Our target is a glutaredoxin from Paenibacillaceae, possibly one domain of the full protein: MAVPQKVILWGRNGCSFCDNVKSVLAAHDYPYEWIDVEGKDVLRDVLEVKYGSRLIPVVEIGGEGKFEALLHTELDRLESFLKAE

We start from this antibody Fv: VH: EVQLVESGGGLVQPGRSLRLSCAASGFTSGVDDMHWVRQAPGKGLEWVSGISDDGSYIGYADSVKGRFIISRDNAKNSLHLQMNSLRVEDTALYYCAKMELVRPPSSTSLSLELEVVWGQGTTVTVSS VL: QSVLTQPPSVSGAPGQRVTISCTGSSSNIGGGNFVHWYQQLPGTAPKLLIYDNSYRPSGVPDRFSGSKSGTSASLAITGLQAEDEADYYCQSFDRSTRTYVFGGGTRLTVL

This is the structural model for those sequences.
Amino acid sequence: MAVPQKVILWGRNGCSFCDNVKSVLAAHDYPYEWIDVEGKDVLRDVLEVKYGSRLIPVVEIGGEGKFEALLHTELDRLESFLKAE
Amino acid sequence: EVQLVESGGGLVQPGRSLRLSCAASGFTSGVDDMHWVRQAPGKGLEWVSGISDDGSYIGYADSVKGRFIISRDNAKNSLHLQMNSLRVEDTALYYCAKMELVRPPSSTSLSLELEVVWGQGTTVTVSS
Amino acid sequence: QSVLTQPPSVSGAPGQRVTISCTGSSSNIGGGNFVHWYQQLPGTAPKLLIYDNSYRPSGVPDRFSGSKSGTSASLAITGLQAEDEADYYCQSFDRSTRTYVFGGGTRLTVL
């Protein structure tokens, strides 16, 4: 049995781009973990250290300690991932 | 397109205060960082201060820390810089800059682009 | 000095290629932070030229390109034109100071 890929969405409430990502995930019935960075600059520091960007939304896809990040210019790859599932 | 207009610059004596404002107009995504960047006459760009869209990040250059206070009012689409205890070396053209994520026109993609818009600046001269 | 180091000036003839370097440290460029490039024409506000190391905003000619390797970034300009004569700045984020940082700027002269 293949290990399911996890999806983690980093964002905040009131972010329309974050809402767009949630809507795409919901349309595919794909579960995801939500990490709310609102008011928590330490969480933006994590994104900056890992991927070089402090801007949300960020989507992480992976599992078993291996994650790929989709940054703001790469978010279209989420739909390709979901269609392949 | 977002447009930025700075105001509040002027000629002041050392030790005095000024408050700069930056009015943003046009459509904004609300996913942005805003910054003050200054340029002394004949010199390069110096980052002064920045603030994230939700206000959770606030940063200052060492040269202004403890004297300048950045703030933003998202309801009014404005950015401010309270400059206290001004020094001659604070003399510069002060730019407002907005680093914003945008969705390209006519795009149906989730992917975003980065846009950085600059105002024309407001001049601060600190002189006896 | 600036946290990011750029040559003070570069020059080239029309039609030639020039590069402008931007060298940082492990706490900024070397730590994976994005590099942005700005063009400042004489007497004007800066304008975004390259973002996220290598992406070109709409309206920027494809003769401008950016790259990043290790602790350094590079802006390349091919097919030099007279209107390219400007000051060029790199910019990143420094995680040790938690501040945004600019290079000292490079004045490009087109001969």
């Amino acid at each position: 049995m293949a290990v399911p890929q996890k999806v983690i969405l980093w964002g905040r409430n009131g972010c329309s781009f974050c809402d767009n990502v949630k809507s795409v995930l919901a349309a595919h019935d794909y579960p995801y973990e939500w990490i709310d960075v609102e008011g928590k600059d330490v969480l933006r520091d994590v994104l900056e250290v890992k991927y070089g960007s402090r801007l949300i939304p960020v989507v992480e896809i992976g599992g078993e300690g291996k994650f790929e990040a989709l940054l703001h210019t790469e978010l279209d790859r989420l739909e390709s991932f979901l269609k392949a599932e | 397109e977002v447009q930025l207009v700075e105001s509040g610059g002027g000629l002041v004596q050392p030790g005095r205060s000024l408050r700069l404002s930056c009015a943003a107009s046009g459509f904004t995504s609300g996913v942005d960082d805003m910054h003050w960047v200054r340029q002394a006459p004949g010199k390069g760009l110096e980052w002064v201060s920045g603030i994230s869209d939700d206000g959770s990040y606030i940063g200052y250059a060492d040269s202004v820390k403890g004297r300048f206070i950045i703030s933003r009012d998202n309801a009014k689409n404005s950015l401010h810089l309270q400059m206290n205890s001004l020094r001659v070396e604070d003399t510069a053209l002060y730019y407002c800059a907005k680093m914003e994520l945008v969705r390209p026109p006519s795009s149906t993609s989730l992917s975003l682009e980065l846009e950085v818009v600059w105002g024309q600046g407001t001049t601060v001269t600190v002189s006896s | 000095q600036s946290v990011l180091t750029q040559p003070p000036s570069v020059s080239g003839a029309p039609g030639q290629r020039v590069t402008i370097s931007c060298t940082g440290s492990s706490s900024n460029i070397g730590g994976g932070n994005f590099v942005h490039w700005y063009q400042q024409l004489p007497g004007t506000a800066p304008k975004l030229l390259i973002y996220d190391n290598s992406y070109r905003p709409s309206g920027v000619p494809d003769r401008f390109s950016g790259s990043k390797s290790g602790t350094s970034a590079s802006l390349a300009i091919t097919g030099l034109q007279a209107e390219d004569e400007a000051d060029y700045y790199c910019q990143s984020f420094d995680r040790s100071t938690r501040t945004y940082v600019f290079g000292g700027g490079t004045r490009l002269t087109v001969l």

Every structure and binding effect here is computed by prediction, and none is measured. Numbering runs sequentially along each chain. Binder residues carry a VH or VL label, and unlabelled residues are the target's.

Let's see how the antibody sits. CDR-H3 lays VH Leu101, Leu110 and Leu112 across a largely hydrophobic patch around the target's Phe17, His72 and Leu75. CDR-H1 lies beside Cys15, CDR-H2 offers aspartates to Arg12 and Arg44, and the VL loops reach from Asp41 and Glu48 over to Thr73. Each trial mutates the best design so far, which we'll call the reference.

## Trial 1

We begin with VH Val31 to Trp, in CDR-H1, where the valine rests against Cys15, Phe17 and Ile56. The mutation is predicted to leave binding about as it is, so the reference stays. The indole keeps Ile56 and reaches Arg12, Val37 and Arg44, while Arg44 trades its salt bridges with VH Asp53 and VH Asp54 for VH Asp33. Gains and losses may simply cancel.

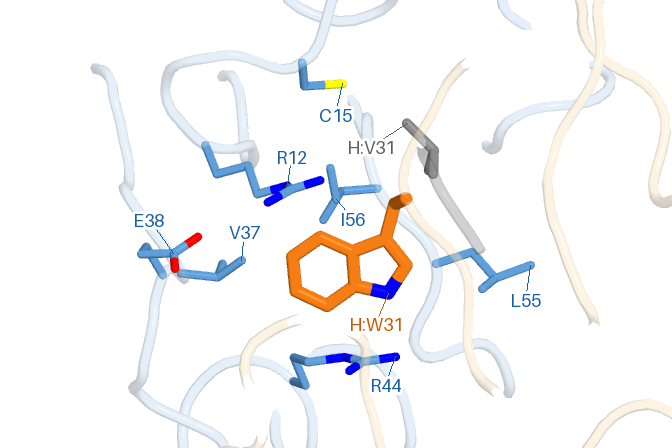
VH Val31 to Trp near Arg12, Arg44 and Ile56, with the old side chain gray, the new one orange and target residues blue. These views use one predicted model apiece and draw its polar contacts as dashes; the text goes by what most predictions agree on, which may be fewer bonds.

## Trial 2

Next come VH Leu112 to Gln and VL Phe34 to Tyr. The leucine touches Phe17, His72 and Leu75, and the phenylalanine touches Ser53 and Leu71. The predicted call is far worse. No reliable pose emerges. A polar amide probably suits that hydrophobic patch poorly, though we can't separate the mutations.

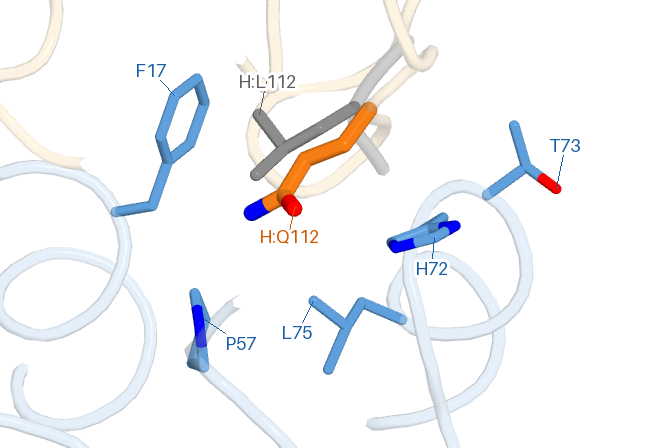
VH Leu112 to Gln, with the target's Phe17, His72 and Leu75.

## Trial 3

Now take VH Leu101 to Phe with VL Phe93 to Glu. The leucine meets Phe17, Leu55 and His72, while the VL ring lies against Glu48 and Arg54. Once both are in, affinity is expected to be far lower. The complex can't be placed with confidence, so crowding by the new ring and repulsion from Glu48 are only guesses.

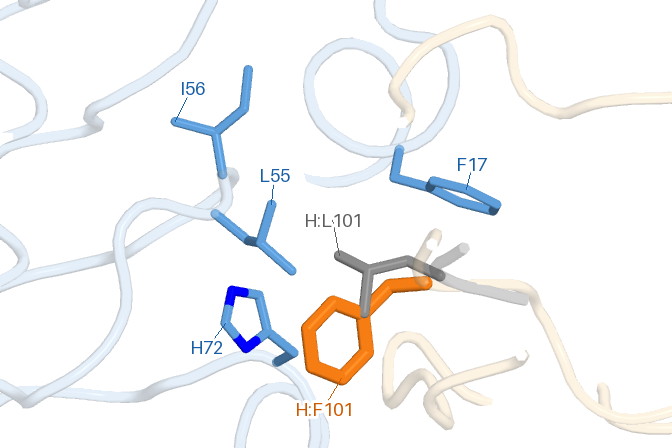
VH Leu101 to Phe, with the target's Phe17, Leu55 and His72.

## Trial 4

Here we have VH Leu110 to Arg and VL Arg95 to Gly. The leucine nestles among Asn20, Val21, Val24, Leu75 and Leu78, whereas the arginine only grazes Glu48 and Val49. The pair greatly weakens predicted binding. The pose is uncertain, but burying a charge among aliphatic side chains is a plausible cost.

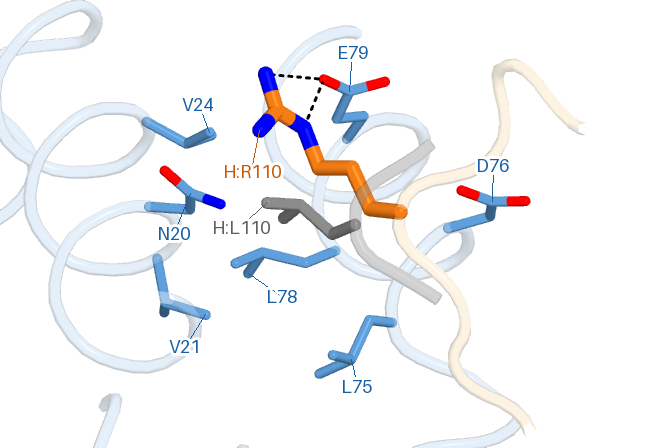
VH Leu110 to Arg, with the target's Val21, Val24 and Leu75.

## Trial 5

Consider VH Thr108 to Ser with VL Asn33 to Asp. The threonine has no steady target contact, and the asparagine hydrogen-bonds to Glu48. The prediction comes out better, and this becomes the reference. That may surprise you, since the aspartate puts like charges together at Glu48. But VL Arg95 gains a hydrogen bond to the Val49 backbone, and VH Leu110 picks up Glu79. The benefit may be indirect, and neither mutation can claim it alone.

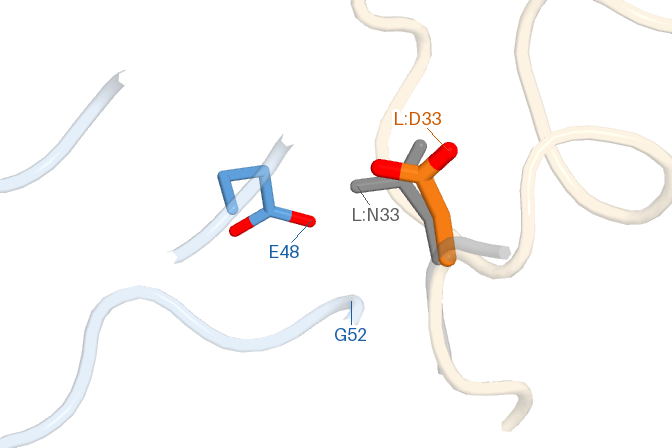
VL Asn33 to Asp, with the target's Glu48 and Gly52.

## Trial 6

VH Arg103 to Lys changes a CDR-H3 residue that just brushes Phe17 and Asn20. With lysine in place, predicted affinity is about the same, and we keep the arginine. The lysine brushes only Phe17, suggesting that neither side chain contributes much.

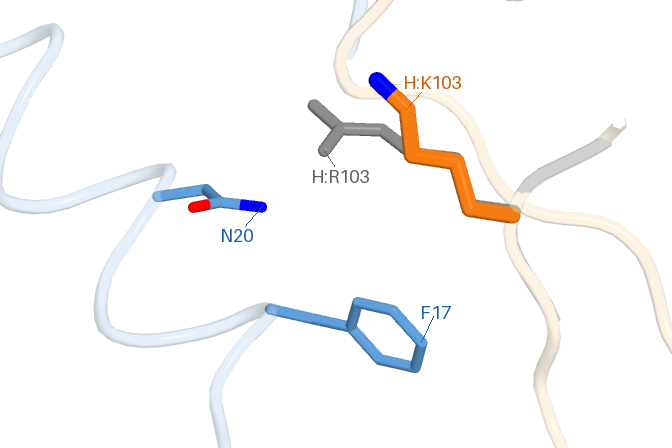
VH Arg103 to Lys, with the target's Phe17 and Asn20.

## Trial 7

In CDR-L1 we try VL Gly31 to Met, where the glycine lightly touches Val49. This sharply weakens modelled binding. The methionine finds no steady partner, VL Phe34 loses a backbone hydrogen bond with Gly52, and VL Phe93 leaves Arg54. Perhaps the loop needs glycine's small size or flexibility.

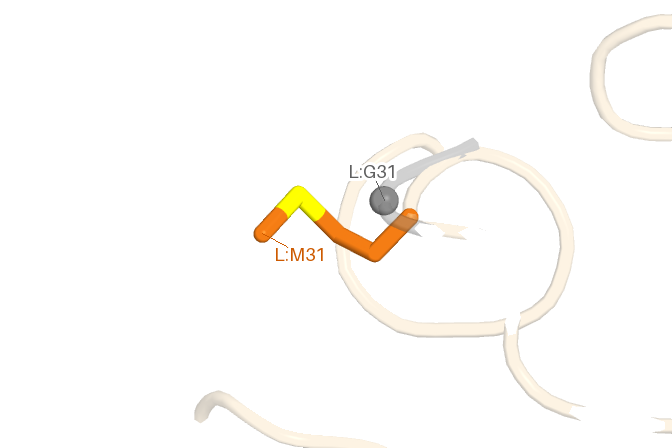
VL Gly31 to Met, with no target residue near enough to draw.

## Trial 8

Now neighbours change together: VH Ser111 to Glu and VH Leu112 to Tyr. The serine hydrogen-bonds to Asp76 and the backbone of Thr73, Leu75 and Asp76, and the leucine pairs its backbone with His72. The computed call is worse. The glutamate scarcely reaches Asp76. The tyrosine keeps the packing and bonds to Asn20 and the Phe17 backbone, but loses the His72 pairing. The new bonds apparently don't repay the old ones.

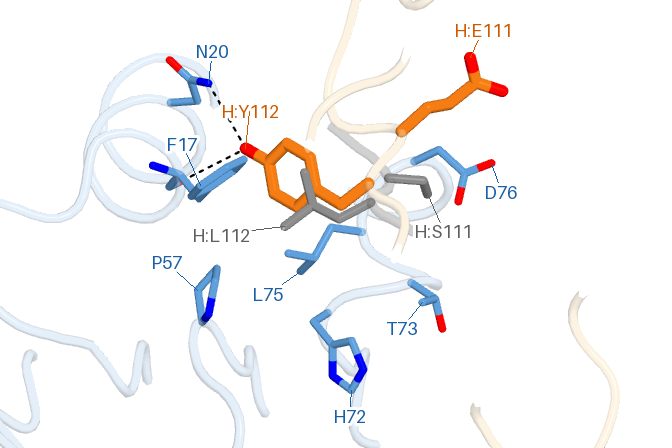
VH Ser111 to Glu and VH Leu112 to Tyr, with the target's Phe17, Asn20, His72 and Asp76.

## Trial 9

This trial combines VH Ser56 to Asn and VL Asp52 to Thr. The serine sits against Gly39 and Asp41, and the aspartate hydrogen-bonds to His72. With both present, we expect much lower affinity. There's no trustworthy pose to inspect, though losing the His72 bond could contribute.

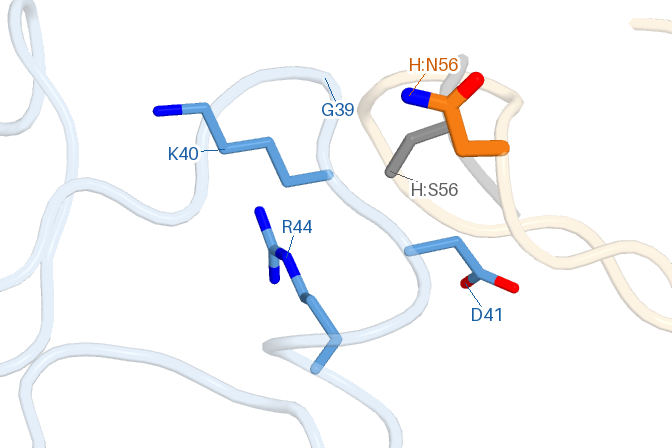
VH Ser56 to Asn, with the target's Gly39, Lys40 and Asp41.

## Trial 10

What about VH Asp53 to Trp with VH Ser111 to Phe? The aspartate forms salt bridges with Arg12 and Arg44, and the serine bonds into the stretch from Thr73 to Asp76. These mutations are predicted to weaken binding severely. The pose is unresolved, but both swap a small polar group for a bulky ring, which probably can't replace those interactions.

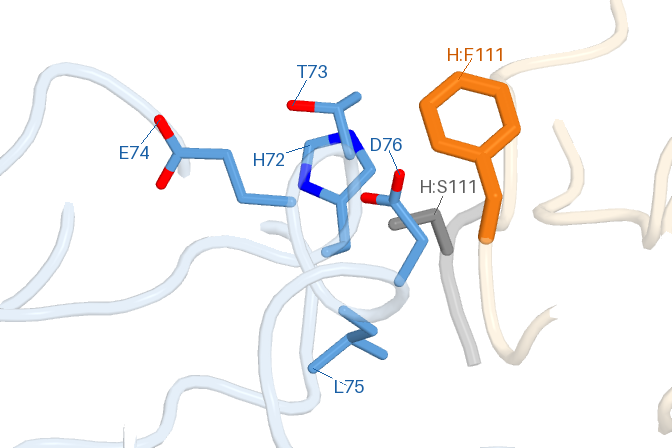
VH Ser111 to Phe, with the target's Thr73, Leu75 and Asp76.

## Trial 11

Back in CDR-H1 we have VH Gly30 to Asp, where the glycine's backbone hydrogen-bonds to Arg12. The predicted verdict is better, giving us a new reference. The aspartate keeps that bond and adds hydrogen bonds to Ser16's side chain and backbone. These likely outweigh the packing lost between VH Ser29 and Phe17, and between VH Leu112 and Leu75.

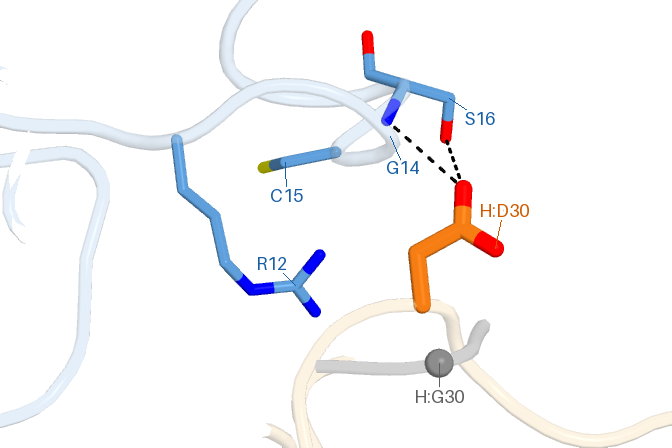
VH Gly30 to Asp, with the target's Arg12, Cys15 and Ser16.

## Trial 12

Next is VH Leu112 to Pro. The leucine currently touches Phe17 and His72 and shares a backbone hydrogen bond with His72. Once proline is in, computed affinity is far lower. The packing partners remain, but the backbone bond goes, and VH Ser111 loses its hold on the Asp76 side chain. Proline has no amide hydrogen and restricts the backbone, so loop geometry probably matters here.

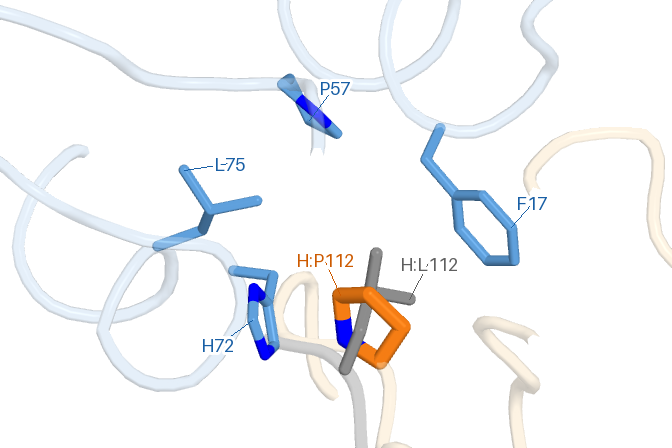
VH Leu112 to Pro, with the target's Phe17 and His72.

## Trial 13

VH Glu100 to Phe alters a CDR-H3 position with no lasting target contact. It leaves predicted binding essentially unchanged and isn't carried forward. The ring finds no partner either, which likely explains the indifference, although VH Asp30 now touches Cys15.

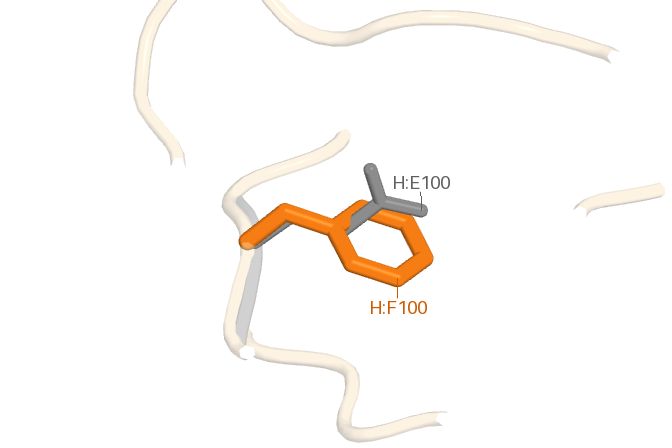
VH Glu100 to Phe, with no target residue close enough to show.

## Trial 14

We return to CDR-H2 for VH Ser56 to Asp, where the serine lies against Gly39 and Asp41. The modelled call is worse. The aspartate gains hydrogen bonds to the backbone of Lys40 and Asp41, but sits near Asp41's own negative charge. Repulsion may cost more than the bonds return.

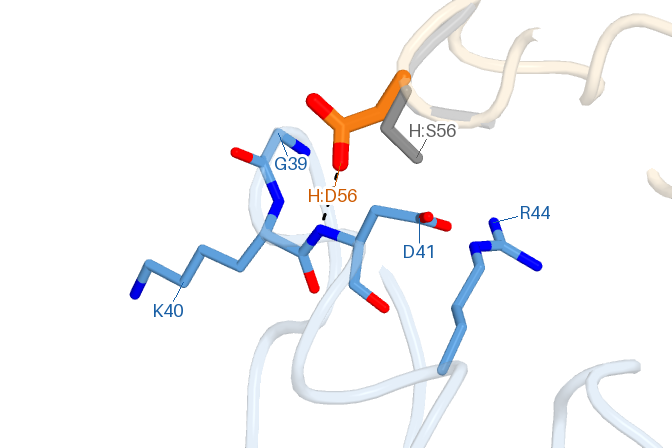
VH Ser56 to Asp, with the target's Gly39, Lys40 and Asp41.

## Trial 15

Take VH Ser29 to Thr with VL Arg98 to Lys. The serine skims Phe17, and the arginine forms salt bridges with Asp41 and Asp45, close to Arg54. With both in the sequence, predicted affinity is higher, and this becomes the reference. Threonine settles against Phe17, while lysine keeps the same charged neighbours. Snugger CDR-H1 packing, also seen at Cys15 and Ile56, may help, but neither mutation is tested alone.

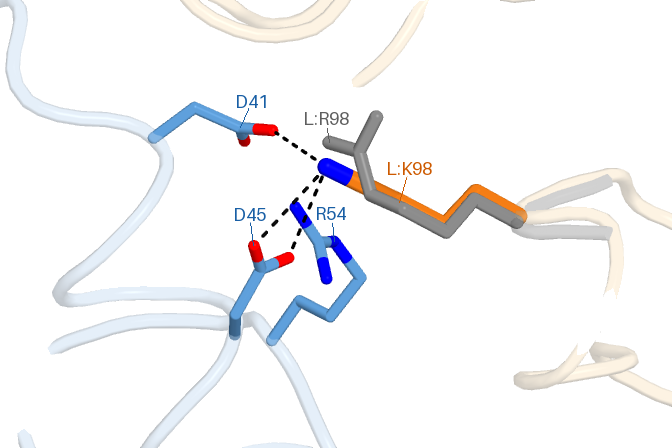
VL Arg98 to Lys, with the target's Asp41, Asp45 and Arg54.

## Trial 16

Here are VH Asp54 to Leu and VH Leu110 to Ile. The aspartate, near Glu38, bonds to Arg44 and the Gly39 backbone. The leucine contacts Asn20, Val21, Val24, Leu75 and Glu79. Together the mutations greatly weaken predicted binding. VH Leu54 merely leans on Arg12 and Glu38, and VH Ile110 misses Asn20 and Glu79. Either loss could matter, and new bonds from VH Tyr57 to Asp45 and Arg54 apparently don't compensate.

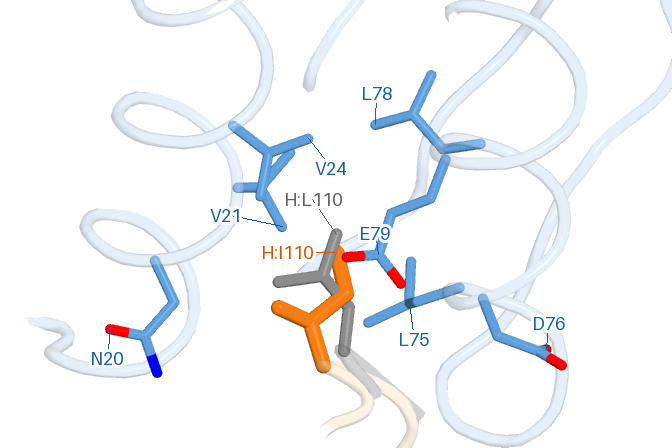
VH Leu110 to Ile, with the target's Asn20, Val21, Val24, Leu75 and Glu79.

## What this target wants

The best design is the one from trial 15: VH: EVQLVESGGGLVQPGRSLRLSCAASGFTTDVDDMHWVRQAPGKGLEWVSGISDDGSYIGYADSVKGRFIISRDNAKNSLHLQMNSLRVEDTALYYCAKMELVRPPSSSSLSLELEVVWGQGTTVTVSS VL: QSVLTQPPSVSGAPGQRVTISCTGSSSNIGGGDFVHWYQQLPGTAPKLLIYDNSYRPSGVPDRFSGSKSGTSASLAITGLQAEDEADYYCQSFDRSTKTYVFGGGTRLTVL

It carries VH Ser29 to Thr, VH Gly30 to Asp, VH Thr108 to Ser, VL Asn33 to Asp and VL Arg98 to Lys. It is predicted to bind far better than the start, with a confidently modelled interface.

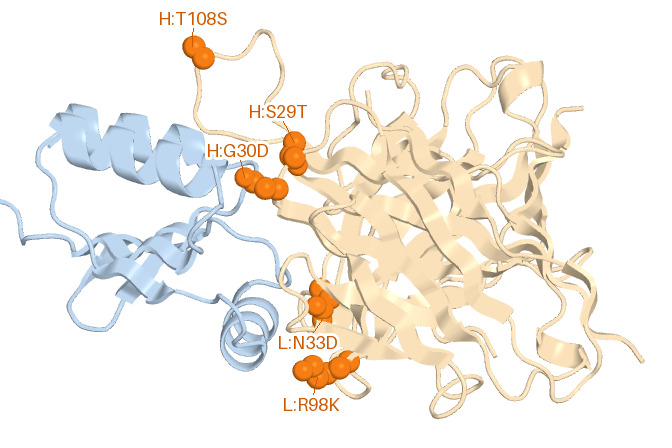
The whole final complex, with the target pale blue, the binder pale orange and side chains that differ from the start as orange spheres.

So what should you take away? The predictions favor leucines at VH 101, 110 and 112 over the patch around Phe17 and Leu75, a backbone that can pair with His72, and a small hydroxyl at VH 111. Much of that evidence comes from paired mutations, so hold the individual assignments loosely.

Around that core, they favor aspartate at VH 30 for Ser16, the only gain isolated by a single mutation. The best design also places threonine at VH 29 against Phe17, and keeps aspartates at VH 53 and 54 for the target's arginines, aromatic rings at VL 34 and 93, and a positive charge at VL 98 for Asp41 and Asp45.

They argue against proline at VH 112, a bulky replacement for VL Gly31, an acid at VH 56, and probably charge in the hydrophobic patch. And when a mutation adds a hydrogen bond, ask what it gives up, because the predictions don't reward every new bond.